# A nanobody against a beta-hydroxyacyl-ACP dehydratase

Target, beta-hydroxyacyl-ACP dehydratase from *Companilactobacillus*: MTTKPENLIPQRYPFEFIDKFVRVEAGVEASAIKLISINEWFFSQDNPNNLIVPRPFVIEMMAQTGVGAILSLHEGENLNVFFGGIRNAMFFKDIVPGDVLNITVKMKKIKGKVGLGSGIVLRNEVVICKADLIFIIEG

Starting nanobody: QVQLVETGGGLVQPGGSLRLSCTASGFGSFLMFRTWYRQAPGKQRELVAVIFLLMDYSNYTDSVRGRFTISRDNTKNMVYLQMNSLKPEDTAVYYCNVNYNKSWGQGTQVTVSS

A model of the two together, with the target as the first chain:
Amino acid sequence: MTTKPENLIPQRYPFEFIDKFVRVEAGVEASAIKLISINEWFFSQDNPNNLIVPRPFVIEMMAQTGVGAILSLHEGENLNVFFGGIRNAMFFKDIVPGDVLNITVKMKKIKGKVGLGSGIVLRNEVVICKADLIFIIEG
Amino acid sequence: QVQLVETGGGLVQPGGSLRLSCTASGFGSFLMFRTWYRQAPGKQRELVAVIFLLMDYSNYTDSVRGRFTISRDNTKNMVYLQMNSLKPEDTAVYYCNVNYNKSWGQGTQVTVSS
């Protein structure tokens, strides 16, 4: 399923970090794309030679992708999904303007109000970040 | 629900300081970003500062960088905005929020005037 983020997740500007969902398998997996613009608000103007995406926003990209996988399972329900934490985050390469990121989150377990997912970020088929993600489902 | 309450605003002279507080309750403890926004009369609401609670990361809009500091108290689930070297241009209602909450609180008024 290909869809606009606004159709699936509640996050909006300036915290909408997914440009497009390219695959959503309800409760199982979601994949998304983020294009990194030089105009992203979180780049510092005090050091124009240090335009690197801060790691917390890379984590948020994976989190929003995982929220999509969870909320797609509950279409038509009024549920909130919160990002509750991370485990085992690994950052292999810096992300810079002009990069196109492919983000995939696979759900390992959804039990009660807790979801556990595995997130991977690729650039040109190279793994640049991965993490275990904890989601809280309220509703 | 997420409930965020802003306090600490007031009237201060140019060059002065104020410390704003953001108290979270409900599912607020699971929210990984805290943000401060401000809205001056006749202006759009703008992002001021952000902190990511899982890592030591904070960021600021250019107009406040070097003057404002966002911080947290891990034991109280509180976030602060320390505002130093205040200017008349900083006059606004300041709001605390998170990256997915559509509702806004009443905010706290900061007025910088001689």
């Amino acid at each position: 399923m290909t869809t606009k983020p606004e159709n699936l997740i509640p996050q909006r500007y300036p915290f909408e970090f997914i440009d497009k969902f390219v695959r959503v398998e309800a409760g199982v997996e979601a994949s998304a794309i983020k294009l990194i613009s030089i105009n992203e608000w979180f780049f510092s103007q005090d050091n124009p030679n240090n335009l690197i995406v801060p790691r917390p926003f890379v984590i948020e990209m994976m989190a929003q992708t995982g929220v999509g996988a969870i909320l797609s399972l509950h279409e038509g329900e009024n549920l909130n999904v919160f990002f509750g934490g991370i485990r085992n985050a690994m950052f292999f390469k810096d992300i810079v303007p002009g990069d196109v990121l492919n983000i995939t989150v696979k759900m390992k377990k959804i039990k009660g109000k807790v979801g556990l997912g595995s997130g991977i970020v690729l650039r040109n088929e190279v793994v640049i970040c991965k993490a275990d993600l904890i989601f809280i489902i309220e509703g | 629900q997420v409930q965020l309450v802003e306090t600490g605003g007031g009237l201060v002279q140019p060059g002065g300081s104020l410390r704003l507080s953001c108290t979270a309750s409900g599912f607020g403890s699971f929210l990984m970003f805290r943000t401060w926004y401000r809205q001056a009369p006749g202006k759009q609401r703008e992002l001021v500062a952000v902190i990511f609670l899982l890592m030591d990361y904070s960021n600021y809009t250019d107009s406040v960088r070097g003057r404002f500091t966002i911080s947290r108290d891990n034991t109280k689930n509180m976030v602060y905005l320390q505002m130093n070297s205040l200017k008349p241009e900083d006059t606004a209602v300041y709001y605390c929020n998170v990256n997915y909450n559509k509702s806004w609180g009443q905010g706290t008024q900061v007025t910088v005037s001689s």

The site is largely hydrophobic. It spans target loop residues Phe15 and Trp41, a target helix bearing Pro56, Phe57, Ile59 and the acidic Glu60, and target strands carrying Phe82 to Ile86 and Ile136.

Numbering is sequential along each chain and follows no antibody scheme. Residues not marked as the target's belong to the binder. Every structure and binding outcome here is computed rather than measured.

## 1. p.Val50Phe and p.Phe52Leu

In CDR2, Val50 touches target Phe15 and Trp41, while Phe52 meets target Pro56 and Ile59. The variant is dropped, with far worse predicted binding than its parent, the best design so far. No reliable pose emerges, so crowding at position 50 and lost packing at 52 remain conjectures.

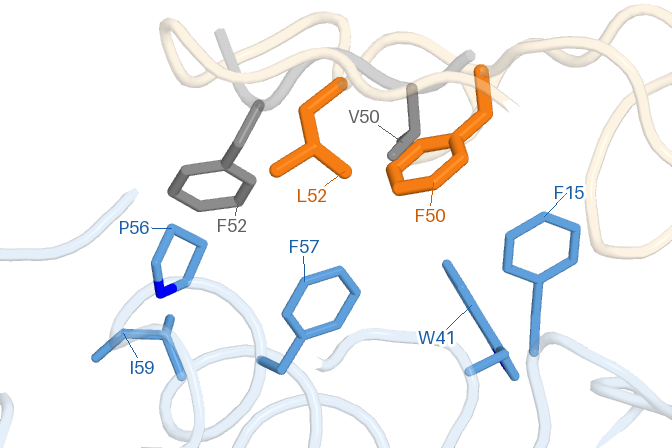
p.Val50Phe and p.Phe52Leu (old side chains gray, new orange) beside target Phe15, Trp41 and Pro56 (blue). The close-ups each come from a single predicted structure, whose polar contacts are dashed; the text counts only contacts that most of the models share.

## 2. p.Leu54Phe and p.Tyr57Arg

Also in CDR2, Leu54 rests on target Gly85, and Tyr57 on target Pro54, Pro56 and Phe57. The prediction is a large regression from the parent. The binder cannot be placed with confidence; arginine may suit that nonpolar patch poorly.

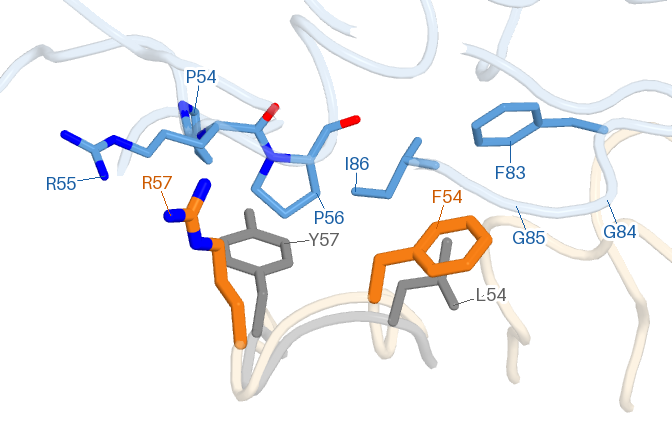
p.Tyr57Arg and p.Leu54Phe, overlaid on the parent's pose, near target Pro54, Pro56 and Gly85.

## 3. p.Leu54Phe and p.Met55Trp

Leu54 touches target Gly85, and Met55 lies against target Pro56, Ile59 and Phe91. Taking on both mutations improves predicted binding, and this variant becomes the parent.

Phe54 spans target Phe83, Gly85 and Ile86. Trp55 keeps methionine's partners and adds target Arg55, Ile86 and Ala89. The larger rings probably fill space between helix and strand, though their contributions cannot be separated. Arg57 now looks the likelier cause of the preceding loss.

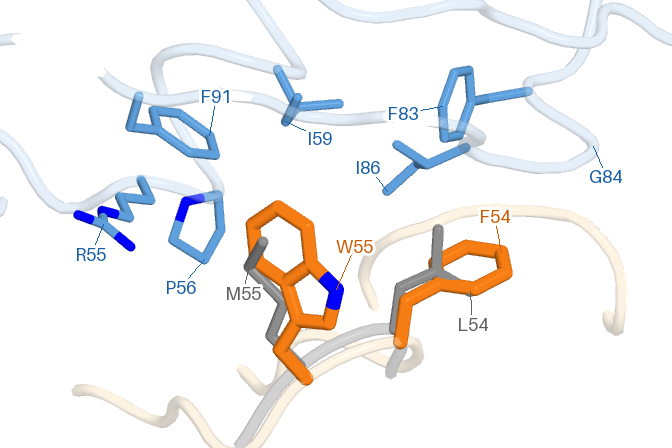
p.Met55Trp and p.Leu54Phe with target Pro56, Phe83, Ile86 and Phe91.

## 4. p.Leu31Ala and p.Lys102Arg

Leu31 in CDR1 contacts target Phe82, while Lys102 in CDR3 grazes target Pro10 and Asn80. The binder bearing both mutations is predicted to stick better than the parent and replaces it. Ala31 makes no lasting contact and Arg102 only brushes target Pro10, so the contacts do not explain the gain.

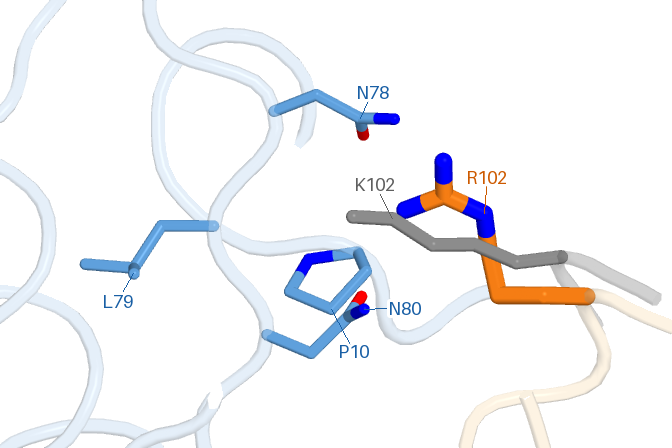
p.Lys102Arg near target Pro10 and Asn80.

## 5. p.Gly28Asp, p.Tyr57Lys and p.Asn101Gln

Gly28 skims target Phe82, Tyr57 covers target Pro54, Pro56 and Phe57, and Asn101 has no steady partner. Introducing these mutations sharply lowers predicted binding. No dependable pose results, and a charge at position 57 is again a suspect.

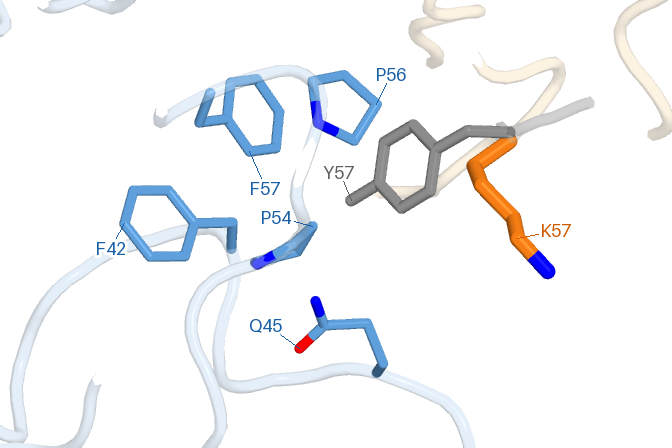
p.Tyr57Lys, overlaid on the parent's pose, near target Pro54, Pro56 and Phe57.

## 6. p.Gly28Val, p.Phe33Ile and p.Tyr57Met

Gly28 skims target Phe82. Phe33 and Tyr57 share target Pro56 and Phe57, with Phe33 also reaching target Phe15 and Glu60. This variant is discarded, as it is predicted to bind far worse. Ile33 retains only target Glu60, and Met57 also loses target Pro56, suggesting too little cover for the helix.

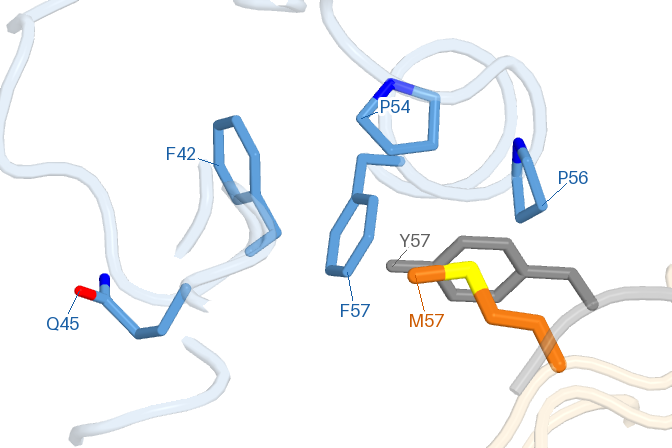
p.Tyr57Met beside target Pro54, Pro56 and Phe57.

## 7. p.Phe54Arg and p.Asn99Gly

Phe54 lies along target Phe83, Gly85 and Ile86. Asn99 in CDR3 touches target Phe15 and hydrogen-bonds to target Glu60. Modelled binding regresses steeply from the parent. Neither replacement holds a contact, so lost packing and the missing hydrogen bond may both contribute.

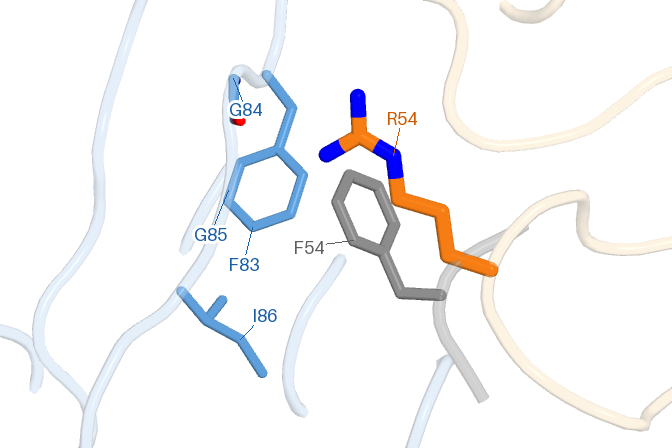
p.Phe54Arg beside target Phe83 to Ile86.

## 8. p.Phe30Tyr and p.Phe52Tyr

Phe30 grazes target Phe83, and Phe52 now sits against target Pro56 and Ile86. Adding a hydroxyl to each ring brings a loss of predicted binding. Tyr30 reaches target Ile136, but Tyr52 gives up target Ile86, perhaps because its polar tip fits poorly there.

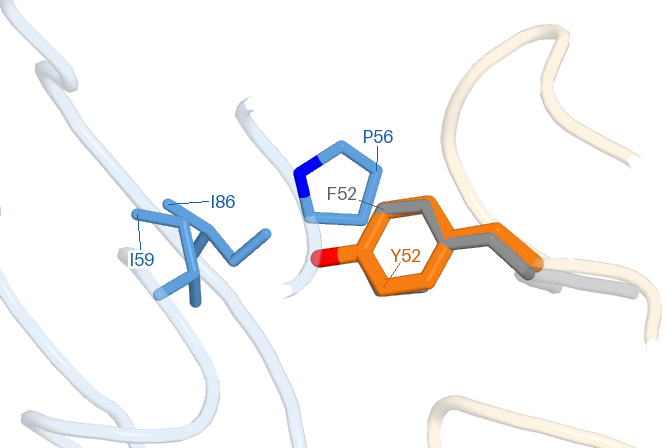
p.Phe52Tyr with target Pro56, Ile59 and Ile86.

## 9. p.Phe27Met, p.Phe52Tyr and p.Arg102Lys

Phe27 in CDR1 meets target Phe82, Ile136 and Glu138, Phe52 meets target Pro56 and Ile86, and Arg102 brushes target Pro10. This binder is expected to stick far worse than the parent. Met27 keeps its partners and Lys102 settles against target Pro10. Tyr52 again loses target Ile86, which adds to the suspicion against it.

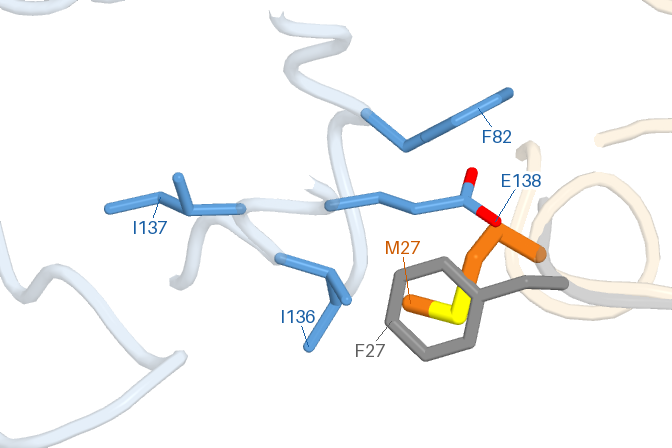
p.Phe27Met with target Phe82, Ile136 and Glu138.

## 10. p.Phe30Trp, p.Phe54Leu and p.Tyr100Ile

Along one strand, Phe30 grazes target Phe83, Phe54 spans target Phe83, Gly85 and Ile86, and Tyr100 touches target Phe82. Introducing the three mutations lowers computed binding. Trp30 gains target Ile136 and Ile100 adds target Gln11, but Leu54 holds only target Ile86. Two aromatic rings give way to smaller side chains, which may outweigh those gains.

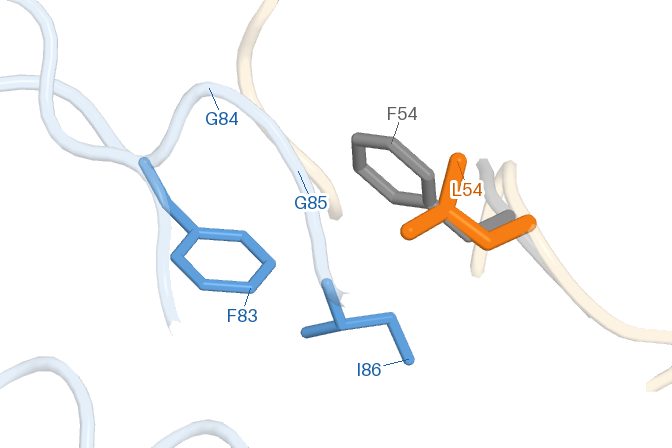
p.Phe54Leu beside target Phe83 to Ile86.

## 11. p.Phe27Val, p.Thr35Tyr and p.Asn99Phe

Phe27 contacts target Phe82, Ile136 and Glu138, Thr35 skims target Phe15, and Asn99 bonds to target Glu60. The variant is dropped for far weaker predicted binding. Val27 keeps only target Phe82, while Tyr35 leans on target Phe15. Phe99 meets target Gln11, Glu60 and Gln64 without the hydrogen bond, a likely mismatch of nonpolar ring and polar surroundings.

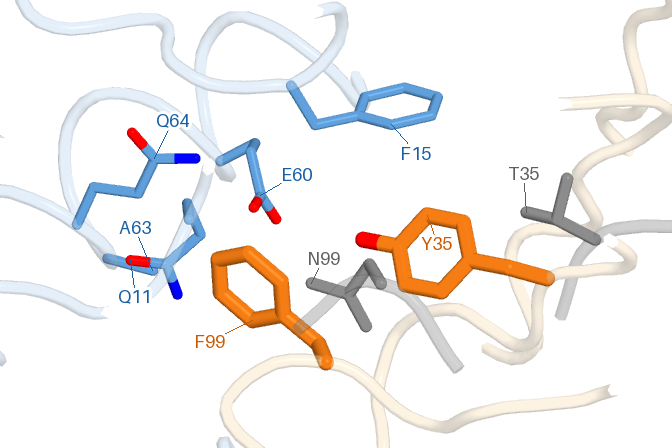
p.Asn99Phe and p.Thr35Tyr with target Gln11, Phe15, Glu60 and Gln64.

## 12. p.Tyr57Phe and p.Asn101Asp

Tyr57 covers target Pro54, Pro56 and Phe57, whereas Asn101 has no regular partner. The computed result is a large regression from the parent. The binder's new phenylalanine retains only target Phe57, and Asp101 remains unengaged. The tyrosine hydroxyl may help seat the ring, though the added charge could also matter.

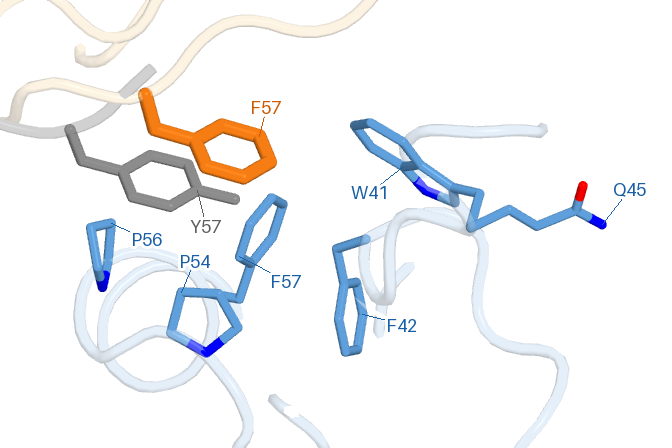
p.Tyr57Phe near target Trp41, Pro54, Pro56 and Phe57.

## 13. p.Phe27His and p.Tyr57Phe

Phe27 rests on target Phe82, Ile136 and Glu138, and Tyr57 on the same proline-rich patch. Were the binder to take on both mutations, the expected result would be a large loss of binding. His27 makes only glancing contacts. Positions 57 and 33 both lose target Pro56, as in variant 12, hinting again that the hydroxyl matters.

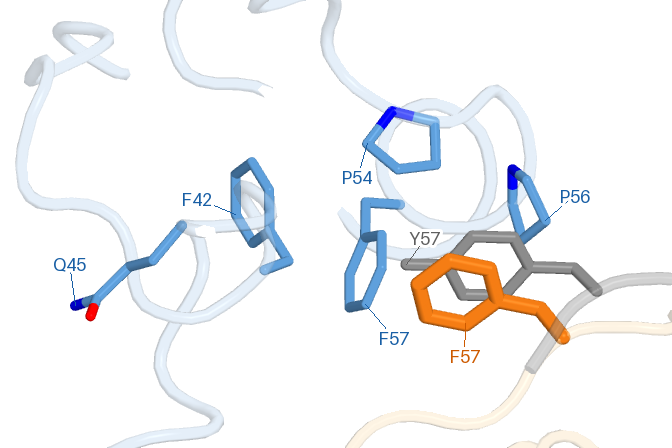
p.Tyr57Phe near target Gln45, Pro54, Pro56 and Phe57.

## 14. p.Tyr100Phe and p.Arg102Thr

Tyr100 touches target Phe82, and Arg102 brushes target Pro10. The binder bearing this pair is predicted to stick far worse than the parent. Thr102 still grazes that proline, and Phe100 adds target Gln11, Val67 and Phe83. Phe33, however, loses target Pro56 and Phe57, so local gains may come at the expense of the overall fit.

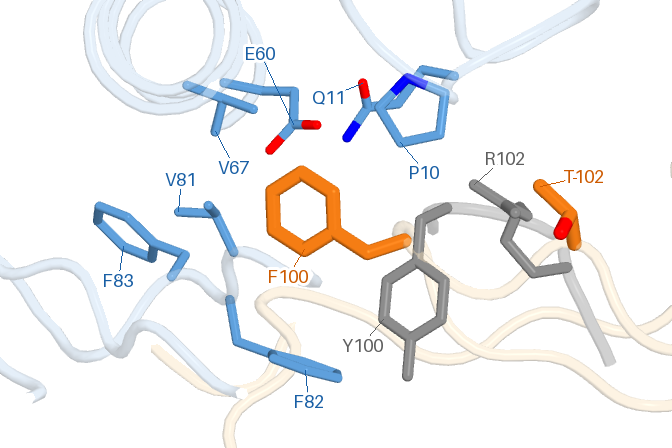
p.Tyr100Phe and p.Arg102Thr with target Pro10, Glu60 and Phe82.

## 15. p.Met32Leu, p.Trp55Val and p.Asn59Ile

Met32 touches target Ile59, Glu60 and Phe83, Trp55 bridges helix and strand, and Asn59 hydrogen-bonds to the backbone of target Phe42. Introducing these mutations greatly lowers modelled binding. Leu32 keeps its partners, but Val55 reaches only target Pro56. Ile59 trades the hydrogen bond for contact with target Trp41, Gln45 and Phe57. Either loss could be responsible.

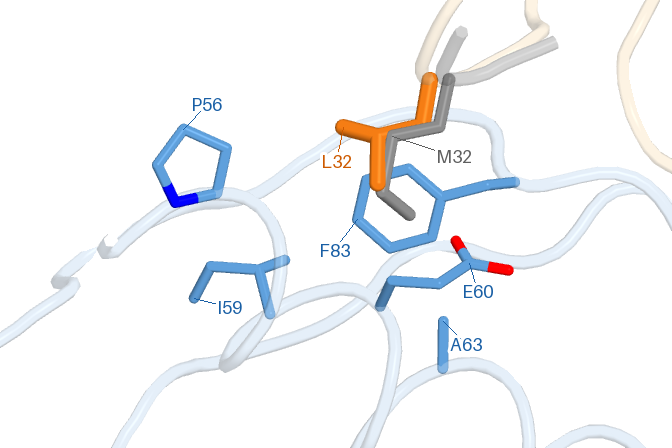
p.Met32Leu with target Ile59, Glu60 and Phe83.

## 16. p.Phe27Leu, p.Phe33Met and p.Ser58Thr

Phe27 contacts target Phe82, Ile136 and Glu138, Phe33 contacts target Phe15, Pro56, Phe57 and Glu60, and Ser58 has no steady partner. The variant is a keeper, predicted to bind better than the parent.

Leu27 retains target Ile136 and Glu138, Met33 retains target Phe15 and Glu60, and Thr58 stays unengaged. Met32 leaves target Ile59 and Glu60 and forms a backbone-to-backbone hydrogen bond with target Phe83. The slimmer side chains may let CDR1 settle against the strand, although no single mutation can be credited.

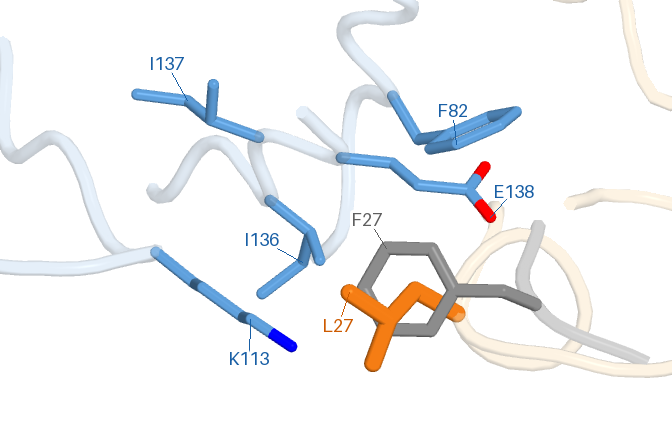
p.Phe27Leu with target Phe82, Ile136 and Glu138.

## What the target wants

Variant 16 is the best design, with far better predicted binding than the start. It carries p.Phe27Leu, p.Leu31Ala, p.Phe33Met, p.Leu54Phe, p.Met55Trp, p.Ser58Thr and p.Lys102Arg.

Final sequence: QVQLVETGGGLVQPGGSLRLSCTASGLGSFAMMRTWYRQAPGKQRELVAVIFLFWDYTNYTDSVRGRFTISRDNTKNMVYLQMNSLKPEDTAVYYCNVNYNRSWGQGTQVTVSS

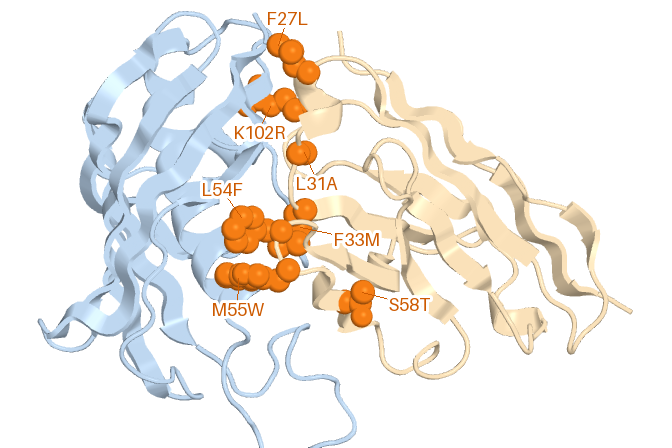
The final complex, with the target pale blue, the binder pale orange and side chains that differ from the start as orange spheres.

The predictions favor an aromatic CDR2, with Phe52, Phe54 and Trp55 over the surface around target Pro56 and Ile86, and Tyr57 against target Pro54, Pro56 and Phe57. In CDR1 they favor the nonaromatic, hydrophobic pair Leu27 and Met33, with the Met32 backbone bonded to the target strand. Polar groups complete the final interface: Asn59 bonds to the backbone of target Phe42, and Asn99 and Tyr100 to target Glu60.

The predictions disfavor replacing Tyr57, even with phenylalanine, putting tyrosine or leucine at 52, placing a charge at 54, shrinking 54 or 55, and removing the hydrogen-bonding groups at 59, 99 or 100. Because every variant combines mutations, each of these preferences is an inference.